The target is a Crp/Fnr family transcriptional regulator from Collinsella, possibly a single domain of it: MSLDPNFFCQYAPCDNQNLLAELVAMASIQQFQKREIILEMGTQQKWFYLLKQGVACSYSLQSDGSEITDCIMAEPGMPVMPSPEFDIPSPTYIEALTDCTLVLLKISDVQNKAQYNPGLATLINRYLSRAWHDHYKTESALRLLPARDRYKWFLEEYPGVIDRVPHSRISSFLGMSPITLSRVRANI

The site is largely helical, bordered by loops and strands. The starting design is a 66-residue, three-helix minibinder: MSPELEEALRRLDEEIRAEAEGLSFDEMYRLFQRKTEEFAAERGISDWEAFEAKKEYLRQLRARSR

Predicted complex (target, then binder):
């Protein structure tokens, strides 16, 4: 495996080099093409997916069939996961918005190792804590910021993403119509 | 969602918006997180359950306003 062990400490700190090497040994790498479904809503979760390269999103279907984008995942090293609960059916679809390279760890292998490796349990908690924090930032932006400020916030938090993913995914994520997003972009 | 839960979420949203006035964004999202976690504890549900319920309520609220 040609994966750099420091990949696993990008999103959350870890200086345990033996653990990082063991994670490399457990990991596999998979490519996903743009628009490919990485995880289908309602299916059993078997893998921890971590983003090596590309942009993915998480979305759910409404009763009327419309898609609501609730997460855009663009930071190398971050989890590409539908929820903090790994033992439930996926509550969302996860889709590649660009070609993606993901690092895969079997959930069962990680859970088994964490029973006997407190360093891994700690690393998992750091990942979850940071992901949780990022979700609260998103929902706060959606509720408490006007559309122009949501867009500015998006540019700051998601550098380089605006031109790489569909306009409709960004407008859905920011809780505004595609027309509103176009107007906000034009009037920066 | 039940009418009782919807009313509880409506009150939570009003509290957050009132208290968020004048805050920086960092202060706003910390307030948002704290209030949501308090709501979860009061109702005996997980933080994830409370977060998802509030997210759904706010999404429906935005849809009604369009």
């Amino acid at each position: 495996m040609s994966l750099d062990p420091n990949f696993f400490c990008q999103y959350a700190p870890c200086d345990n080099q033996n653990l990082l090497a063991e994670l490399v040994a457990m990991a596999s790498i998979q490519q996903f093409q743009k628009r490919e479904i990485i995880l289908e809503m309602g299916t059993q979760q078997k893998w921890f997916y971590l983003l090596k390269q590309g942009v993915a999103c998480s979305y759910s279907l409404q009763s009327d069939g419309s898609e609501i984008t609730d997460c855009i995942m663009a930071e190398p090293g971050m989890p590409v996961m539908p929820s903090p609960e790994f033992d439930i059916p996926s509550p969302t679809y996860i889709e590649a918005l660009t070609d993606c390279t993901l690092v895969l760890l079997k959930i069962s292998d990680v859970q088994n190792k964490a029973q006997y490796n407190p360093g891994l349990a700690t690393l998992i908690n750091r990942y979850l804590s940071r992901a949780w924090h990022d979700h609260y930032k998103t929902e706060s932006a959606l509720r408490l910021l006007p559309a122009r400020d949501r867009y500015k916030w998006f540019l700051e938090e998601y550098p380089g993403v605006i031109d790489r993913v569909p306009h409709s995914r960004i407008s859905s994520f920011l809780g505004m119509s595609p027309i509103t997003l176009s107007r906000v972009r034009a009037n920066i | 969602m039940s009418p009782e839960l919807e009313e509880a979420l409506r009150r939570l949203d009003e509290e957050i918006r009132a208290e968020a006035e004048g805050l920086s964004f960092d202060e706003m999202y910390r307030l948002f997180q704290r209030k949501t976690e308090e709501f979860a504890a009061e109702r005996g549900i997980s933080d994830w359950e409370a977060f998802e319920a509030k997210k759904e309520y706010l999404r429906q609220l935005r849809a009604r306003s369009r």

All structures are computer models, and the effects on binding are predicted from them rather than measured.

## Variant 1: T36V and W48L

Binder Thr36, in helix 2, rests on target Tyr136, while Trp48, in helix 3, covers the target's Ser83–Glu85 loop and Trp132. With T36V and W48L, predicted binding is greatly reduced. No reliable pose emerges. Losing the broad indole may matter, but the two effects cannot be separated.

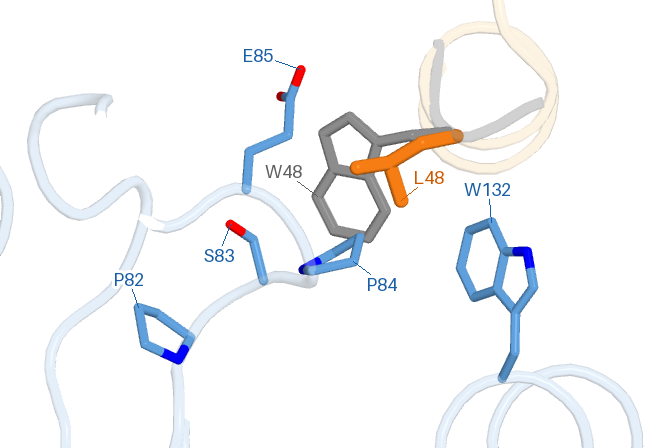
W48L laid onto the earlier pose near target Pro84, Glu85 and Trp132, with the old side chain gray, the new one orange and target residues blue. Throughout, dashed lines are the polar contacts of just the one model drawn; the description keeps to bonds found in a majority of the models.

## Variant 2: F25E

F25E puts a charge in helix 2, where binder Phe25 touches target Lys137, Ser140, Ala141, Leu145 and Trp153. The variant underperforms the starting design in silico. Glu25 forms a salt bridge with target Lys137, but the pose shifts and contacts elsewhere are lost. The ion pair probably cannot repay the missing nonpolar packing.

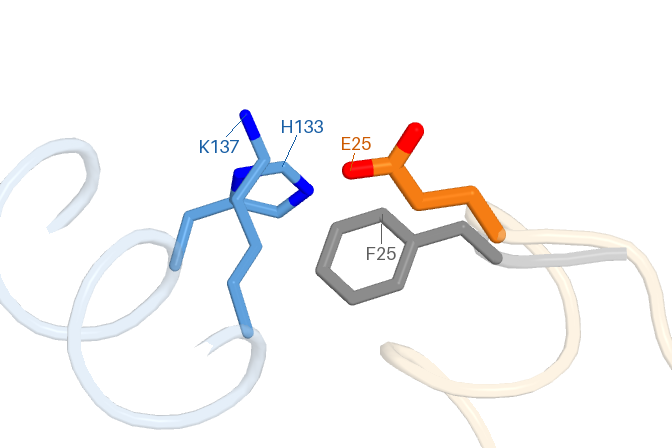
F25E near target His133 and Lys137, with the old binder laid onto the new pose.

## Variant 3: Y29M and W48L

Binder Tyr29, in helix 2, hydrogen-bonds to target His133 and lies against Lys137. Y29M comes with W48L, which again removes the indole from the target's loop and Trp132. The pair is predicted to be harmful. Met29 keeps both neighbours without the hydrogen bond, and Leu48 reaches only target Pro84 and Trp132, so either loss could contribute.

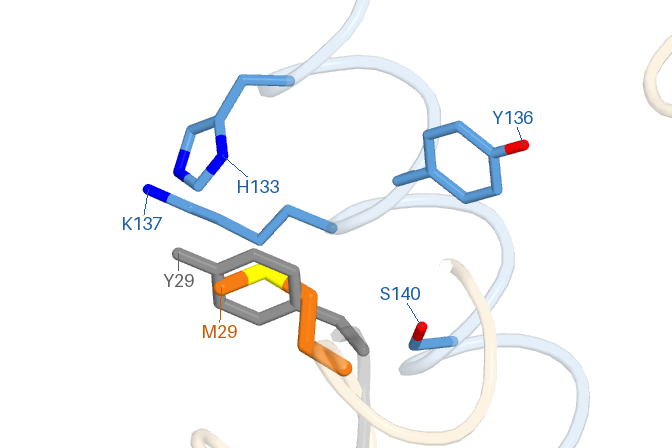
Y29M beside target His133, Tyr136 and Lys137.

## Variant 4: F25H

F25H swaps the binder's phenyl ring beside target Leu145 and Trp153 for a smaller, polar one. Predicted binding drops sharply, and the binder cannot be placed with confidence. As with glutamate, polarity seems a poor match for this patch.

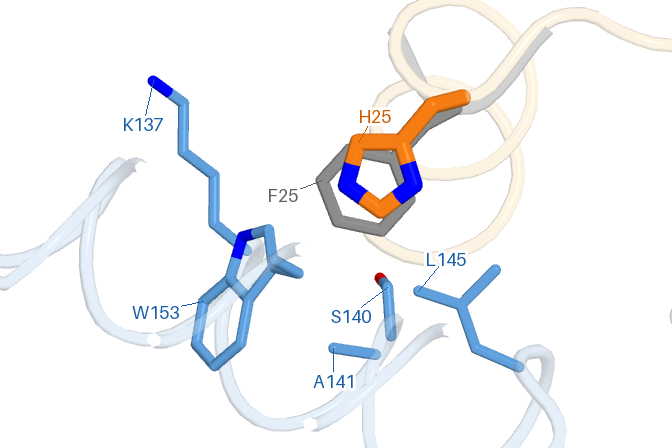
F25H laid onto the earlier pose near target Leu145 and Trp153.

## Variant 5: R17L

R17L replaces an arginine in binder helix 1 that lies against target Arg143, bringing two positive charges together. This variant far outperforms the starting design in silico and becomes the current lead. Leu17 still touches Arg143, presumably keeping the packing while relieving the repulsion. Elsewhere, binder Trp48 gains target Ile88, and binder Tyr29 loses its hydrogen bond.

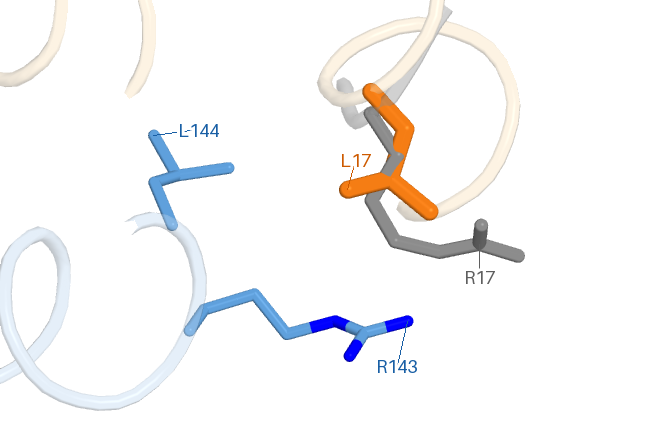
R17L beside target Arg143 and Leu144.

## Variant 6: Q33R

Binder Gln33, in helix 2, leans on target Tyr136. With Q33R, predicted binding is reduced relative to the current lead. Arg33 keeps that contact, while the binder regains the Tyr29 hydrogen bond and loses touch with target Ile88. These changes do not clearly explain the result.

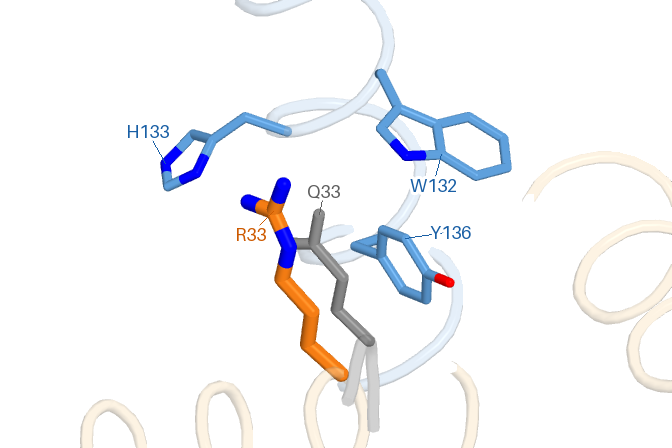
Q33R near target Trp132, His133 and Tyr136.

## Variant 7: R59L and R62P

R59L and R62P both fall in binder helix 3. In the current lead, Arg59 forms a salt bridge with target Asp70, and Arg62 grazes target Leu142. The combination is predicted to be very harmful, and yields no dependable pose. Leucine cannot keep the ion pair and proline may break the helix; either could be responsible.

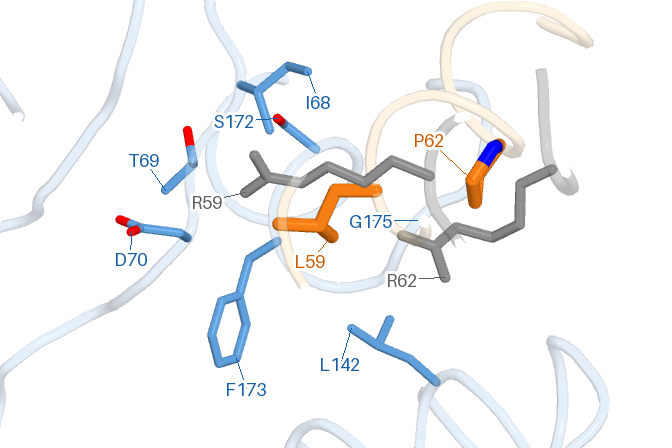
R59L and R62P near target Ile68, Asp70 and Leu142.

## Variant 8: M28Q and Y29P

M28Q and Y29P alter neighbours in binder helix 2: Met28 touches target Leu144, and Tyr29 touches target His133, Tyr136 and Lys137. Predicted binding is improved, and both replacements join R17L in the current lead.

The new residues keep the same partners, but contacts change elsewhere. Binder Ser46 gains a hydrogen bond to target Glu85, Lys54 a salt bridge to target Glu139, and Leu58 a contact with target Leu142, while binder Phe25 and Trp48 lose some packing. Proline, often tolerated near the start of a helix, may help the binder settle differently, though neither replacement can be credited alone.

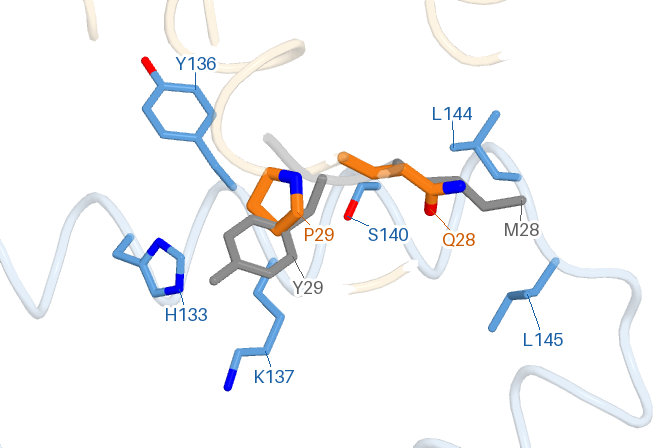
Y29P and M28Q near target His133, Tyr136, Lys137 and Leu144.

## Variant 9: F32V and D47L

Binder Phe32, in helix 2, spans target Glu139, Ser140, Arg143 and Leu144; Asp47, in helix 3, touches target Trp132. Carrying F32V and D47L, the variant heavily underperforms the current lead in silico. No convincing complex results. Valine is probably too short to fill the ring's place, although D47L may contribute too.

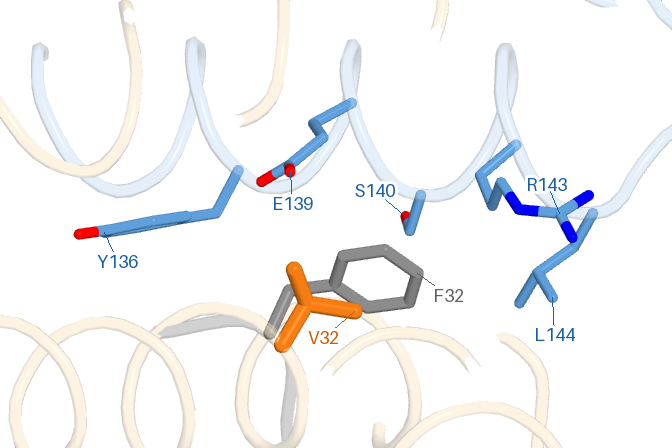
F32V laid onto the earlier pose near target Glu139, Ser140, Arg143 and Leu144.

## Variant 10: D13E

D13E adds one methylene to binder Asp13, the helix 1 salt-bridge partner of target Arg143. Predicted binding is greatly reduced. The bridge survives, but binder Leu17, Ala20 and Leu58 lose their contacts with target Arg143, Leu144 and Leu142, respectively, and binder Lys54 approaches the like-charged Arg143. Accommodating the longer acid apparently disturbs the surrounding fit.

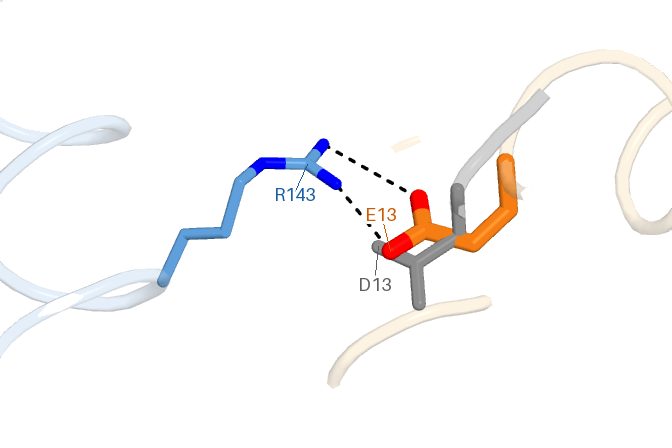
D13E beside target Arg143.

## Variant 11: P29V and R62E

Binder Pro29 sits against target His133, Tyr136 and Lys137. Binder Arg62 now hydrogen-bonds to the backbone of target Leu142, close to the target's positive Arg150. Together, P29V and R62E are predicted to be harmful. Val29 loses His133, Glu62 makes no lasting contact, and the polar links to target Glu85 and Glu139 disappear. These losses probably outweigh any relief of repulsion.

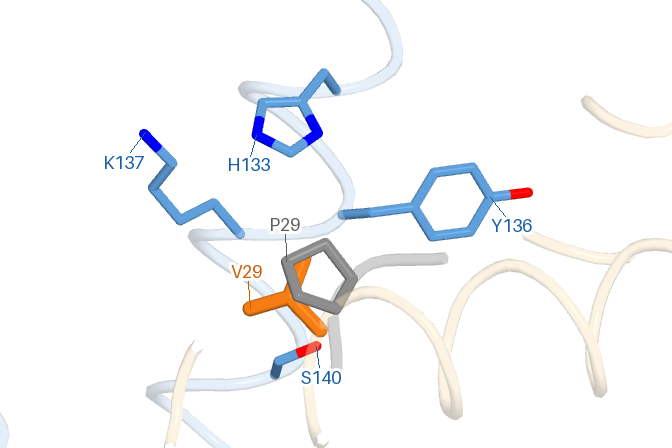
P29V near target His133, Tyr136 and Lys137.

## Variant 12: L58A

L58A trims a leucine in binder helix 3 that nestles against target Leu142 and Arg143. Predicted binding falls steeply, with no trustworthy pose. A methyl group is presumably too small to supply the same packing.

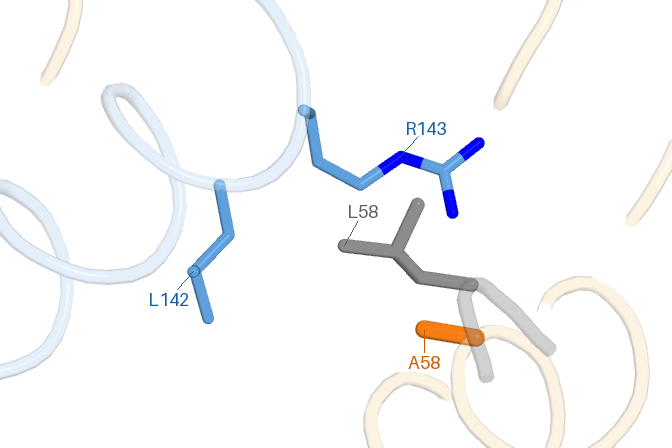
L58A beside target Leu142 and Arg143.

## Variant 13: F25Y and F51L

Binder Phe25 now touches only target Trp153, whereas Phe51, in helix 3, meets target Trp132, His135, Tyr136 and Glu139. With F25Y and F51L, the variant underperforms by a wide margin in silico. Its placement is uncertain. The added hydroxyl at position 25, the lost ring at 51, or both may be at fault.

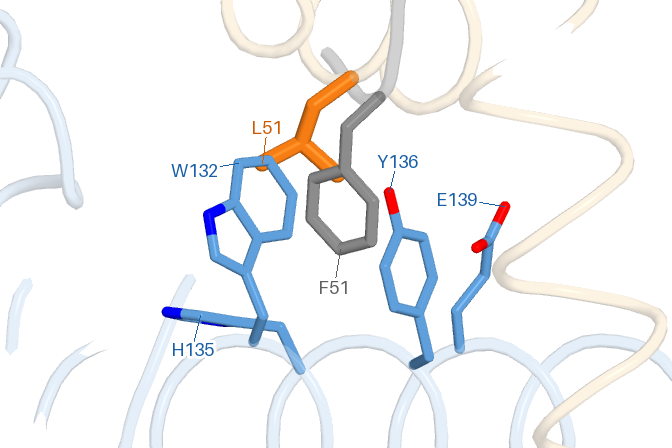
F51L laid onto the earlier pose near target Trp132, His135, Tyr136 and Glu139.

## Variant 14: L17F and F25L

L17F enlarges the binder residue against target Arg143, and F25L shrinks the one against target Trp153. The exchange is predicted to be severely harmful, leaving no well-defined pose. Both positions stay hydrophobic, which suggests that shape matters at one or both.

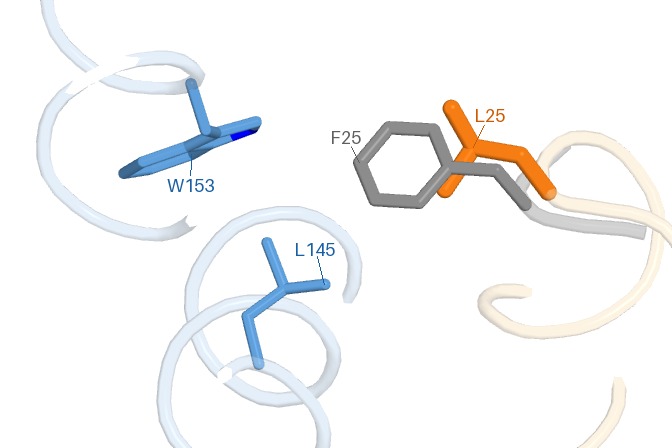
F25L laid onto the earlier pose near target Leu145 and Trp153.

## Variant 15: L17A

L17A cuts binder Leu17, which lies along target Arg143, back to a methyl group. Predicted binding is much reduced, and the model finds no reliable arrangement. Alanine avoids repulsion just as leucine does, so leucine's advantage probably depends on its bulk as well as its neutrality.

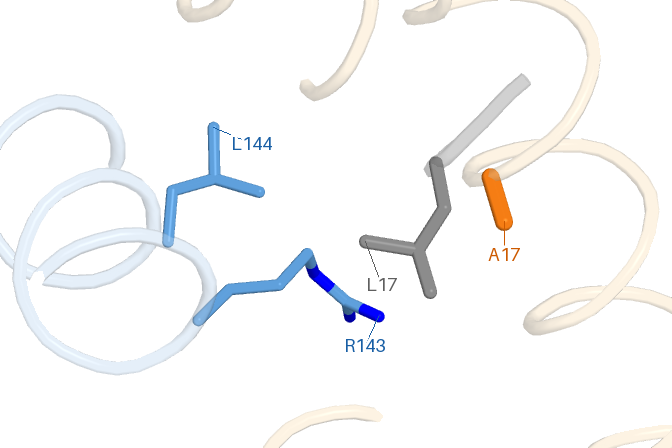
L17A beside target Arg143 and Leu144.

## The resulting design

The best design is variant 8, which carries R17L, M28Q and Y29P and far outperforms the start in silico, with a confidently predicted interface: MSPELEEALRRLDEEILAEAEGLSFDEQPRLFQRKTEEFAAERGISDWEAFEAKKEYLRQLRARSR

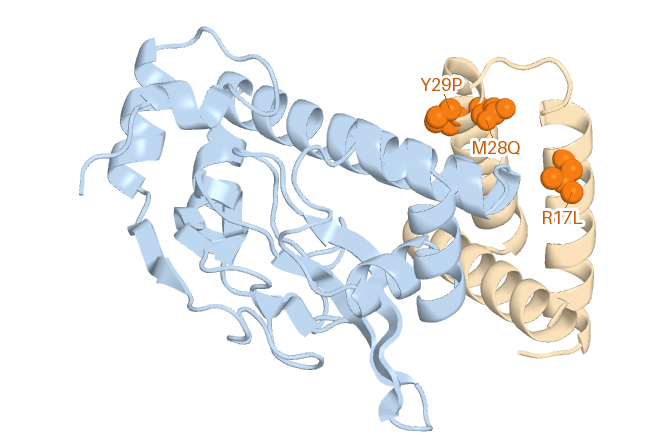
The final complex, with the target pale blue, the binder pale orange and side chains that differ from the start as orange spheres.

## What the predictions favor

Around target Arg143, the predictions favor a short acid at binder position 13 and leucines at 17 and 58. They disfavor a longer acid at 13, arginine at 17, and alanine in place of either leucine.

They also favor binder Phe25 against target Trp153 over polar substitutes. The binder's Phe32, Trp48 and Phe51 cover the target helix from Trp132 to Leu144 and the neighbouring loop. These rings look worth keeping, although each was replaced only alongside another residue.

Binder Gln28 and Pro29 are favored as a pair, and glutamine is preferred to arginine at 33. Binder Ser46, Lys54 and Lys55 supply modelled polar partners for target Glu85, Glu139 and Asp70, respectively, though none was tested directly. Overall, the predictions favor close packing with complementary charges, and argue against shrinking the large nonpolar residues that anchor the interface.